# Substitutions in a minibinder against a PVC group acylphosphatase

Target, acylphosphatase from the PVC group: MTVRYEGRVQGVGFRFTCVKLAQGFEVTGWVKNEFDGSVTLVAEGEEDQLTGLLQAIRNSLLDRYITNELIRRSSATDEFETFGVRY

Starting minibinder: SLNFKGLSKEERKAIRAKLKAAIKDDRKDIKGVKKEIKENKAEVRELKKSGKKSKAAKKEIKKLKKYIDFYKENIEMSKKIIKKLKKLLKAQ

Here is the predicted structure of the unmutated complex.
């Protein structure tokens, strides 16, 4: 799963909020600030865990900063061991 | 953890540049989050000053206080990550 977040999403603790929220789910992947001001989140896990993470983000303080959320589903690569910030 | 042994000089230089940029980016994020805390605290003060004791005003104050706590946790996590990044930079 790849998600692009648009809005005032950088400089507000977005990435670290995602890392904290991801700890409540069986997911792996990363979250990264993009040069264009967006935030990209990549997550792999079972569908209920992925849906749970997306809902947790929408129900968090991050909702006040997000103007657009673009979700793409993909097959898991099993290449990640944890969920953390990517630079 | 990153392992720098066996890397070329150019590879080490590239990794050092990325670590420095990451630290700068995380410090900028902390600065922004501190500003968000200040603004949320100011809004709590304005709601209390207005004298409004409505259910809606109390709910908003509670929500803002929860956000302030979450922002503080964000700063602490960011500081821990910066410390790890500095350690990696020093080990080069």
């Amino acid at each position: 799963m790849t998600v692009r977040y648009e809005g005032r999403v950088q400089g507000v603790g977005f990435r670290f909020t995602c890392v904290k929220l991801a700890q409540g789910f069986e997911v792996t992947g990363w979250v990264k600030n993009e040069f264009d001001g967006s935030v990209t989140l990549v997550a792999e896990g079972e569908e209920d865990q992925l849906t749970g993470l997306l809902q947790a983000i929408r129900n968090s303080l991050l909702d006040r900063y997000i103007t657009n959320e673009l979700i793409r589903r993909s097959s898991a690569t099993d290449e990640f061991e944890t969920f953390g910030v990517r630079y | 953890s990153l392992n720098f042994k066996g890397l070329s000089k150019e590879e080490r230089k590239a990794i050092r540049a990325k670590l420095k940029a990451a630290i700068k980016d995380d410090r900028k994020d902390i600065k922004g989050v501190k500003k968000e805390i200040k603004e949320n605290k100011a809004e709590v003060r304005e709601l209390k000053k207005s004298g409004k004791k409505s259910k809606a005003a109390k709910k908003e104050i509670k929500k803002l206080k929860k956000y302030i706590d979450f922002y503080k946790e964000n700063i602490e996590m960011s500081k821990k990550i910066i410390k790890k990044l500095k350690k990696l930079l020093k080990a080069q």

Nothing was measured in the laboratory: all structures were predicted, and each effect was judged from a computed score.

## A22L and D29H

The A22L and D29H mutant was predicted to bind far worse than the starting design, the initial baseline. In the binder's first helix, Ala22 had rested against target Tyr87, while Asp29 had hydrogen-bonded to the backbone of the target's Gly11–Gly13 loop. Both replacements were bulkier, but the mutant gave no reliable pose, and neither could be blamed individually.

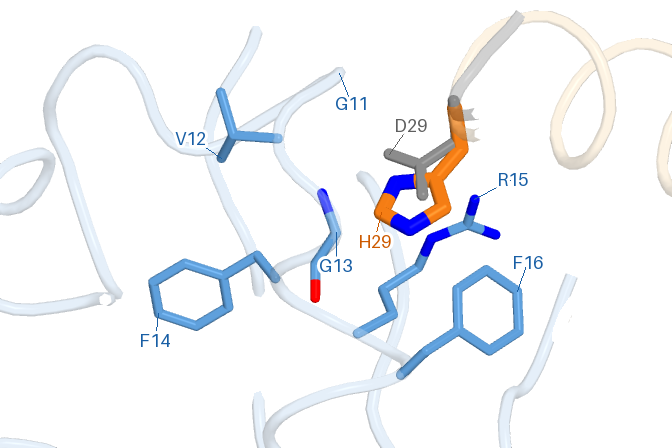
D29H laid onto the baseline pose near target Gly11–Phe16, with the old side chain gray, the new one orange and target residues blue. Each close-up shows one of several predicted models, with close polar atoms joined by dashes; the text follows the consensus of the predictions, so the two can differ.

## E73Y

E73Y left predicted binding about the same. In the binder's second helix, Glu73 had formed a salt bridge with target Lys20, and tyrosine packed against that lysine instead. Binder Asp29 also traded some loop contacts for a salt bridge with target Arg15. The baseline was kept.

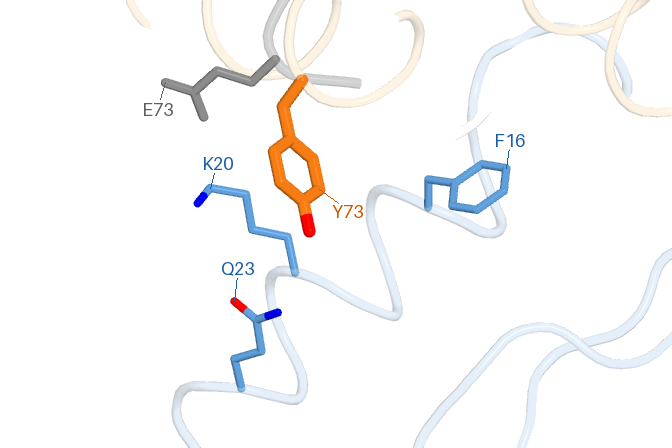
E73Y beside target Phe16, Lys20 and Gln23.

## F70G and L85F

Together, F70G and L85F were predicted to strengthen binding, and the mutant became the baseline. Both lay in the binder's second helix. Phe70 had packed against target Thr17, Lys20 and Leu61, whereas glycine only grazed Leu61. Binder Phe85 kept the leucine's contact with target Tyr87, and binder Asn74 gained a hydrogen bond to the backbone of target Gly13. Closer seating of the helix or better aromatic packing may have helped, but the two substitutions were not tested separately.

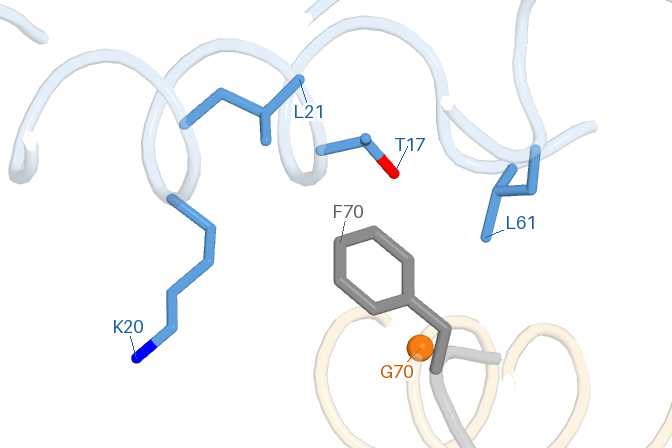
F70G beside target Thr17, Lys20, Leu21 and Leu61.

## N74V

Predicted binding was little changed by N74V, which was not kept. Asn74, in the binder's second helix, had hydrogen-bonded to target Gly13 and Thr17. Valine lost these bonds but packed on target Phe16 and Thr17, suggesting that a compact nonpolar group could substitute.

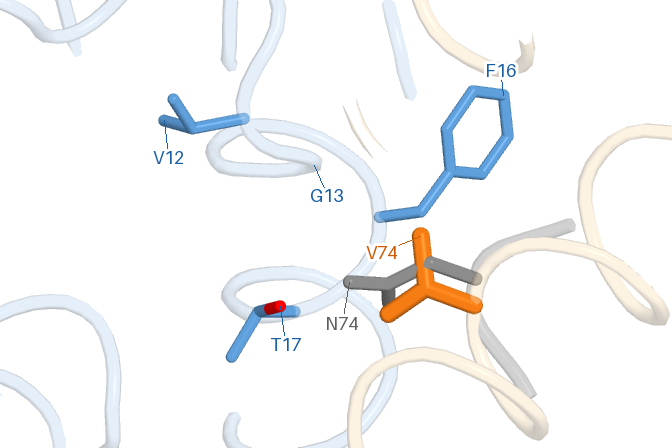
N74V beside target Gly13, Phe16 and Thr17.

## E73L

The E73L mutant scored about level with the baseline and was set aside. Leucine, like tyrosine, replaced the salt bridge to target Lys20 with packing. Lysine has a long hydrocarbon stem, which may explain why either kind of contact served.

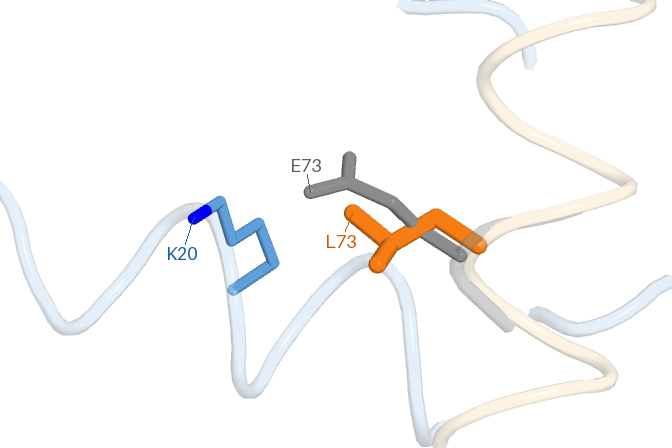
E73L beside target Lys20.

## E36W

E36W was predicted to weaken binding sharply. Glu36, in the binder's first helix, had formed a salt bridge with target Arg8, hydrogen-bonded to Tyr65 and packed on Val12 and Tyr65. No dependable pose emerged with tryptophan, whose large, uncharged ring probably suited this polar site poorly.

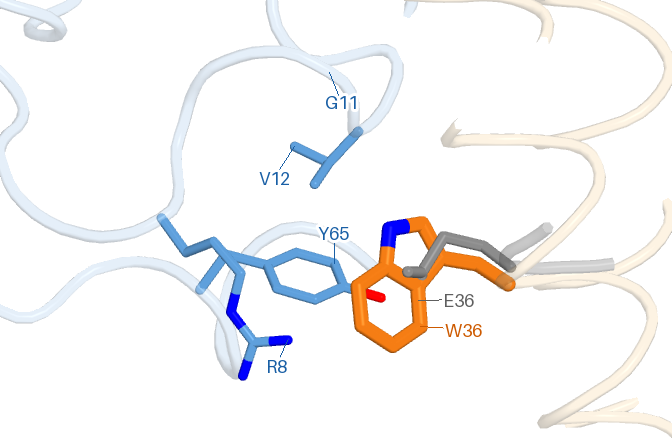
E36W beside target Arg8, Val12 and Tyr65.

## N74Y

With N74Y, predicted binding was much weaker. Tyrosine kept the packing on target Phe16 but none of the asparagine's hydrogen bonds, and binder Tyr67 and Met77 lost contact with target Arg64 and Val19, respectively. Because valine had been tolerated without those bonds, excess bulk was the likelier cause.

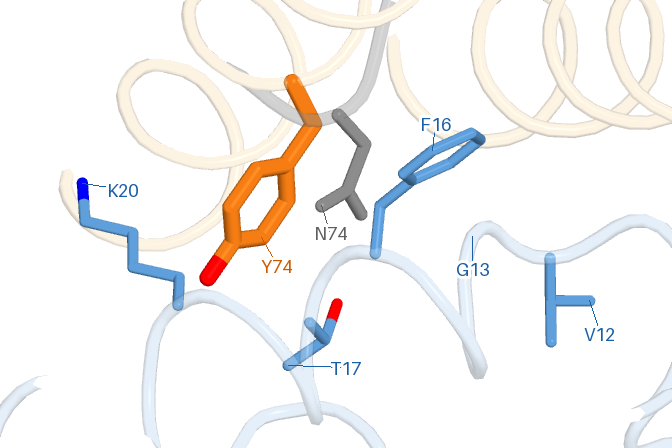
N74Y beside target Gly13, Phe16, Thr17 and Lys20.

## Y71M

The Y71M mutant was inferior by the score. Tyr71, in the binder's second helix, had packed on target Leu61 and hydrogen-bonded to Tyr65, whereas methionine scarcely reached either. Binder Asp29 and Asn74 also lost bonds to the target backbone, so the rigid ring and its hydroxyl may have steadied the wider interface.

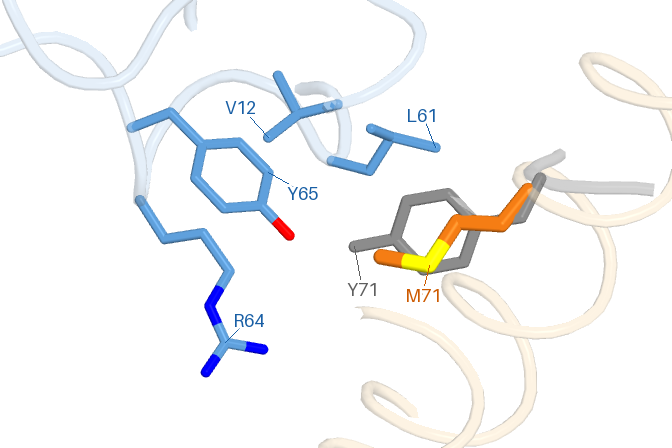
Y71M beside target Leu61, Arg64 and Tyr65.

## D29Y and Y67Q

Combining D29Y with Y67Q was predicted to weaken binding greatly. The substitutions removed the binder carboxylate that engaged the target's Gly11–Gly13 loop and the second-helix ring that lay against target Ser60, Leu61 and Arg64. The mutant could not be placed with confidence, and either loss might have been responsible.

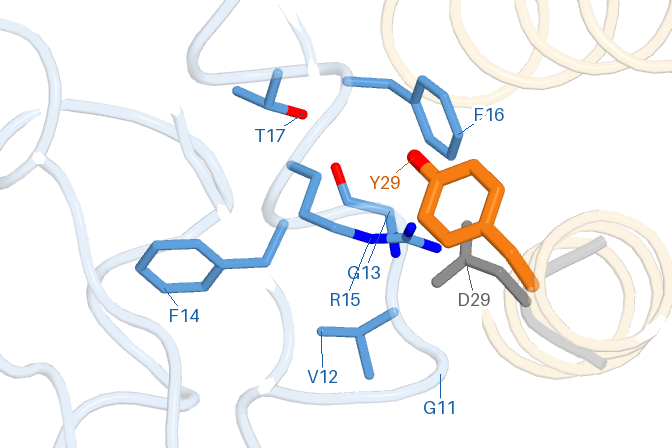
D29Y laid onto the baseline pose near target Gly11–Thr17.

## V33K

The V33K mutant was predicted to bind far worse. Val33, in the binder's first helix, had made a hydrophobic contact with target Val12. Lysine yielded no trustworthy pose, plausibly because a long, charged side chain was hard to accommodate against this nonpolar spot.

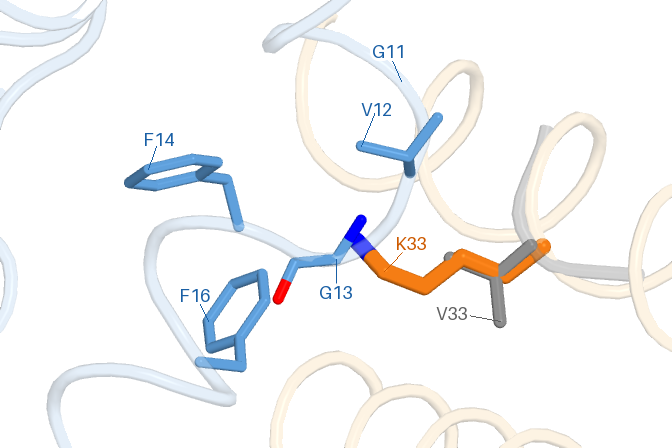
V33K laid onto the baseline pose near target Gly11, Val12 and Gly13.

## E36K and Y67R

Predicted binding was far weaker with E36K and Y67R. Binder Glu36 had paired with target Arg8, and binder Tyr67 had packed on target Ser60, Leu61 and Arg64. Each substitution put a positive charge near a target arginine, making repulsion plausible. The pose was too uncertain to confirm this, and the two effects were not separated.

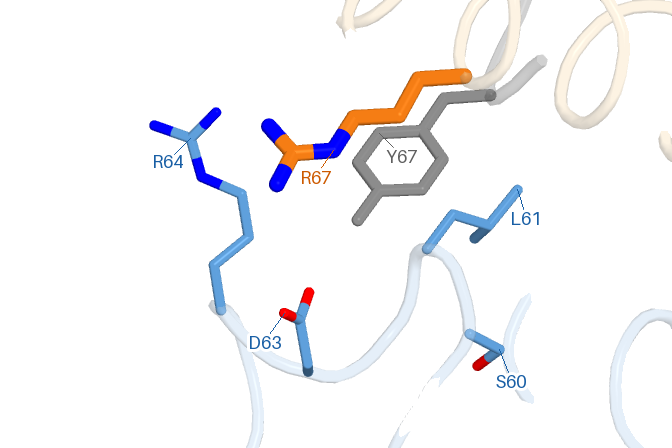
Y67R beside target Ser60, Leu61, Asp63 and Arg64.

## A22T

A22T produced a mutant that was greatly inferior by the score. Threonine still packed on target Tyr87, as alanine had, so the contacts did not explain the drop. Its branched side chain may have fitted poorly or been less favorable in the binder's first helix.

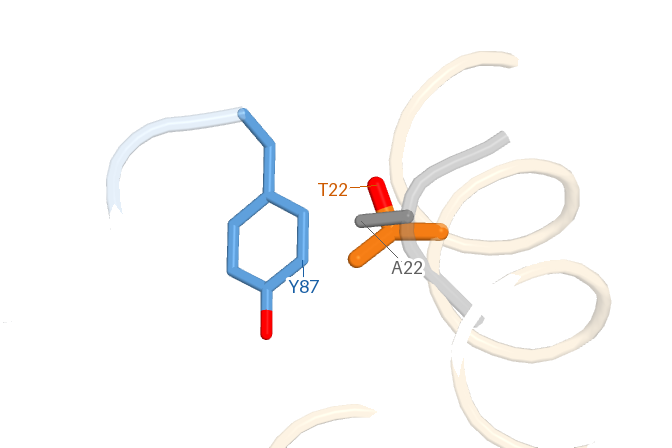
A22T beside target Tyr87.

## D25S

D25S made no clear difference to predicted binding and was not adopted. Asp25, in the binder's first helix, had formed a salt bridge with target Arg15 and a hydrogen bond with Asn33. Serine made only a hydrogen bond to Arg15, which was apparently enough to match the baseline.

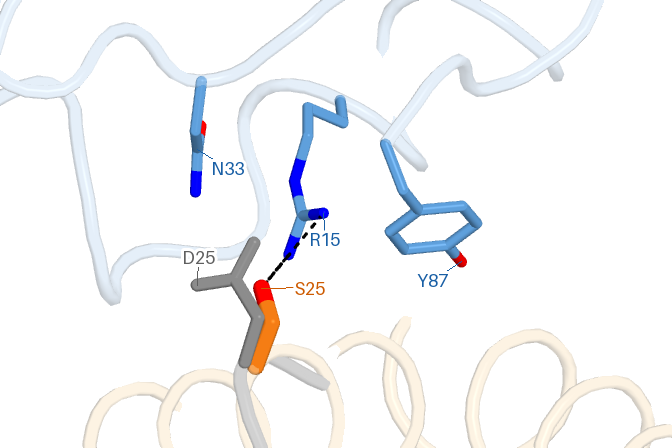
D25S beside target Arg15, Asn33 and Tyr87.

## D25E

The D25E mutant was superior by the score and became the baseline. Glutamate preserved the salt bridge with target Arg15 and the hydrogen bond with Asn33, while adding packing against both. Its extra methylene probably let the same charge sit more snugly against the target.

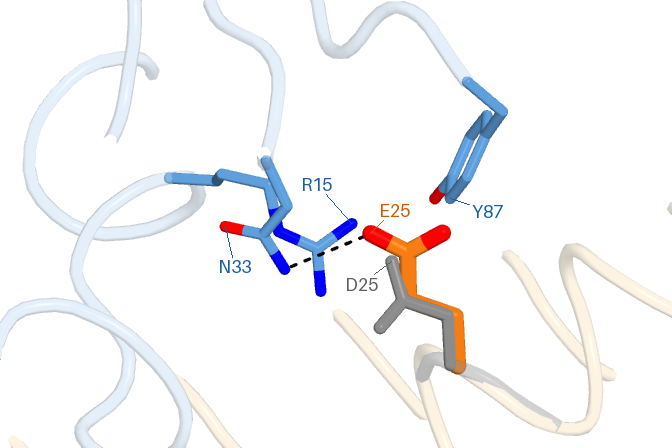
D25E beside target Arg15, Asn33 and Tyr87.

## S78A

Predicted binding was stronger with S78A, which was carried forward. Serine and alanine both packed on target Phe16 from the binder's second helix, but alanine is less polar and favors helices, and either property could have helped. Binder Asp29 also gained a salt bridge with target Arg15 while losing its bond to the Gly11 backbone.

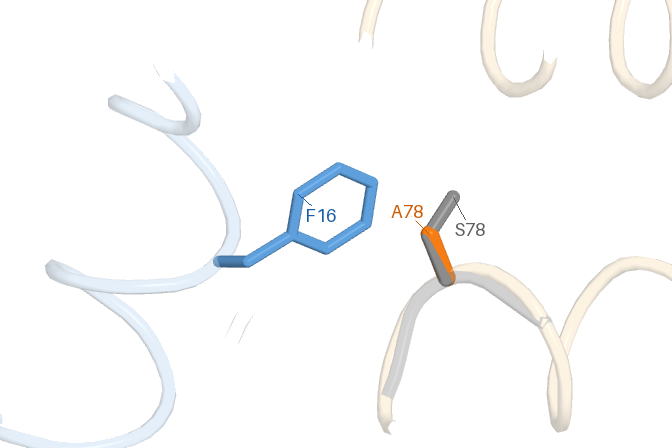
S78A beside target Phe16.

## E25R

E25R was predicted to weaken binding severely. The binder's new arginine lost the glutamate's contacts with target Arg15 and Asn33 and lay against target Phe35 instead. Since neutral serine had been tolerated here, repulsion from Arg15 seemed a better explanation than the missing salt bridge alone.

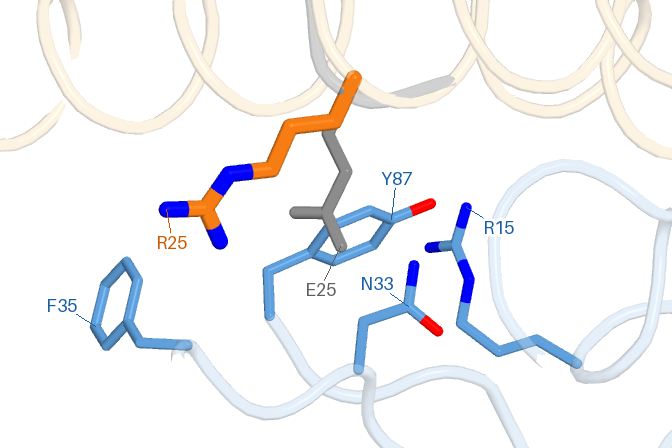
E25R beside target Arg15, Asn33 and Phe35.

## G70M and N74V

The G70M and N74V mutant was predicted to bind about as well as the baseline, which was retained. Binder Met70 packed on target Lys20 and Leu61, where glycine had made almost no contact. Binder Val74 again gave up hydrogen bonds, packing on target Gly13, Phe16 and Thr17. Refilling position 70 thus brought no evident gain, at least alongside valine.

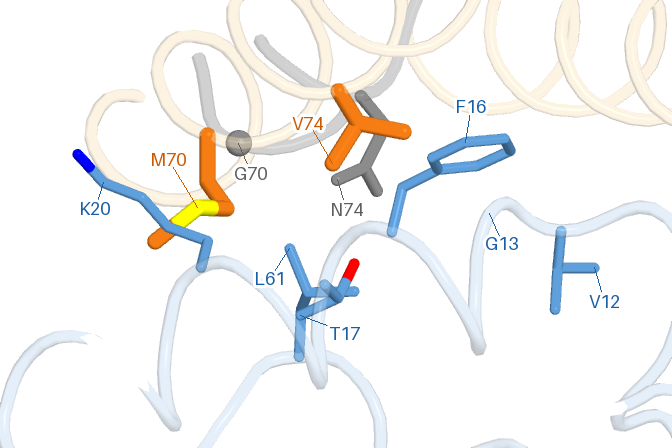
G70M and N74V beside target Gly13, Phe16, Thr17, Lys20 and Leu61.

## I81M

I81M had little effect on predicted binding and was not kept. Ile81, in the binder's second helix, had packed on target Phe16, whereas methionine reached target Tyr87. One hydrophobic contact with an aromatic ring appeared to replace another.

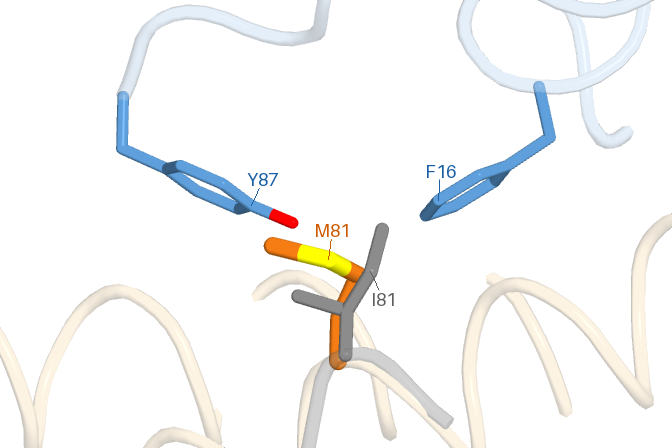
I81M beside target Phe16 and Tyr87.

## D29Q

The D29Q mutant was predicted to bind worse and was rejected. Glutamine kept the hydrogen bonds to the backbone of target Val12 and Gly13 but lost the salt bridge with Arg15, and binder Glu25 no longer packed on that arginine. A short, negative side chain probably suited this loop and its neighboring positive charge better than a longer, neutral one.

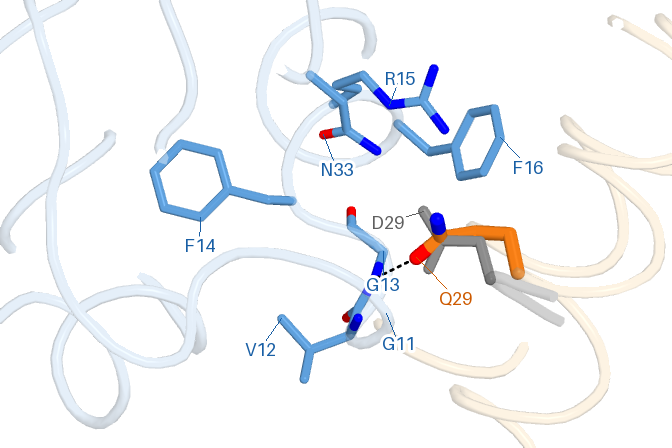
D29Q beside target Gly11–Phe16 and Asn33.

## The resulting design

The best design carried D25E, F70G, S78A and L85F. It was predicted to bind far better than the starting design, and its interface was modelled with confidence.

Its sequence: SLNFKGLSKEERKAIRAKLKAAIKEDRKDIKGVKKEIKENKAEVRELKKSGKKSKAAKKEIKKLKKYIDGYKENIEMAKKIIKKFKKLLKAQ

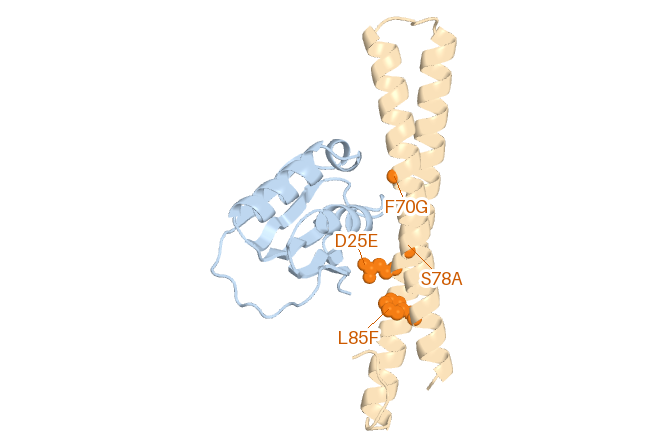
The final complex, with the target pale blue, the binder pale orange and side chains that differ from the start as orange spheres.

## What the predictions favored

On the binder's first helix, the predictions favored acidic side chains: Asp29 at the target's Gly11–Gly13 loop and Arg15, Glu25 at target Arg15 and Asn33, and Glu36 at target Arg8 and Tyr65. Binder Asp26 also paired with target Arg15 but was never varied. Small nonpolar residues suited the other sites, with binder Ala22 against target Tyr87 and binder Val33 against target Val12.

On the second helix, the predictions favored Tyr71 against target Leu61 and Tyr65, Ala78 against target Phe16, and a compact asparagine or valine at position 74. Binder Tyr67 was replaced only in double mutants, so its own importance remained uncertain, and Gly70 and Phe85 were supported only as a pair. Binder position 73 accepted glutamate, tyrosine or leucine, and position 81 accepted isoleucine or methionine.

The predictions argued against positive charge at binder positions 25 and 33, and possibly at 36 or 67. They also disfavored large rings at 36 and 74, threonine at 22, glutamine at 29 and methionine at 71.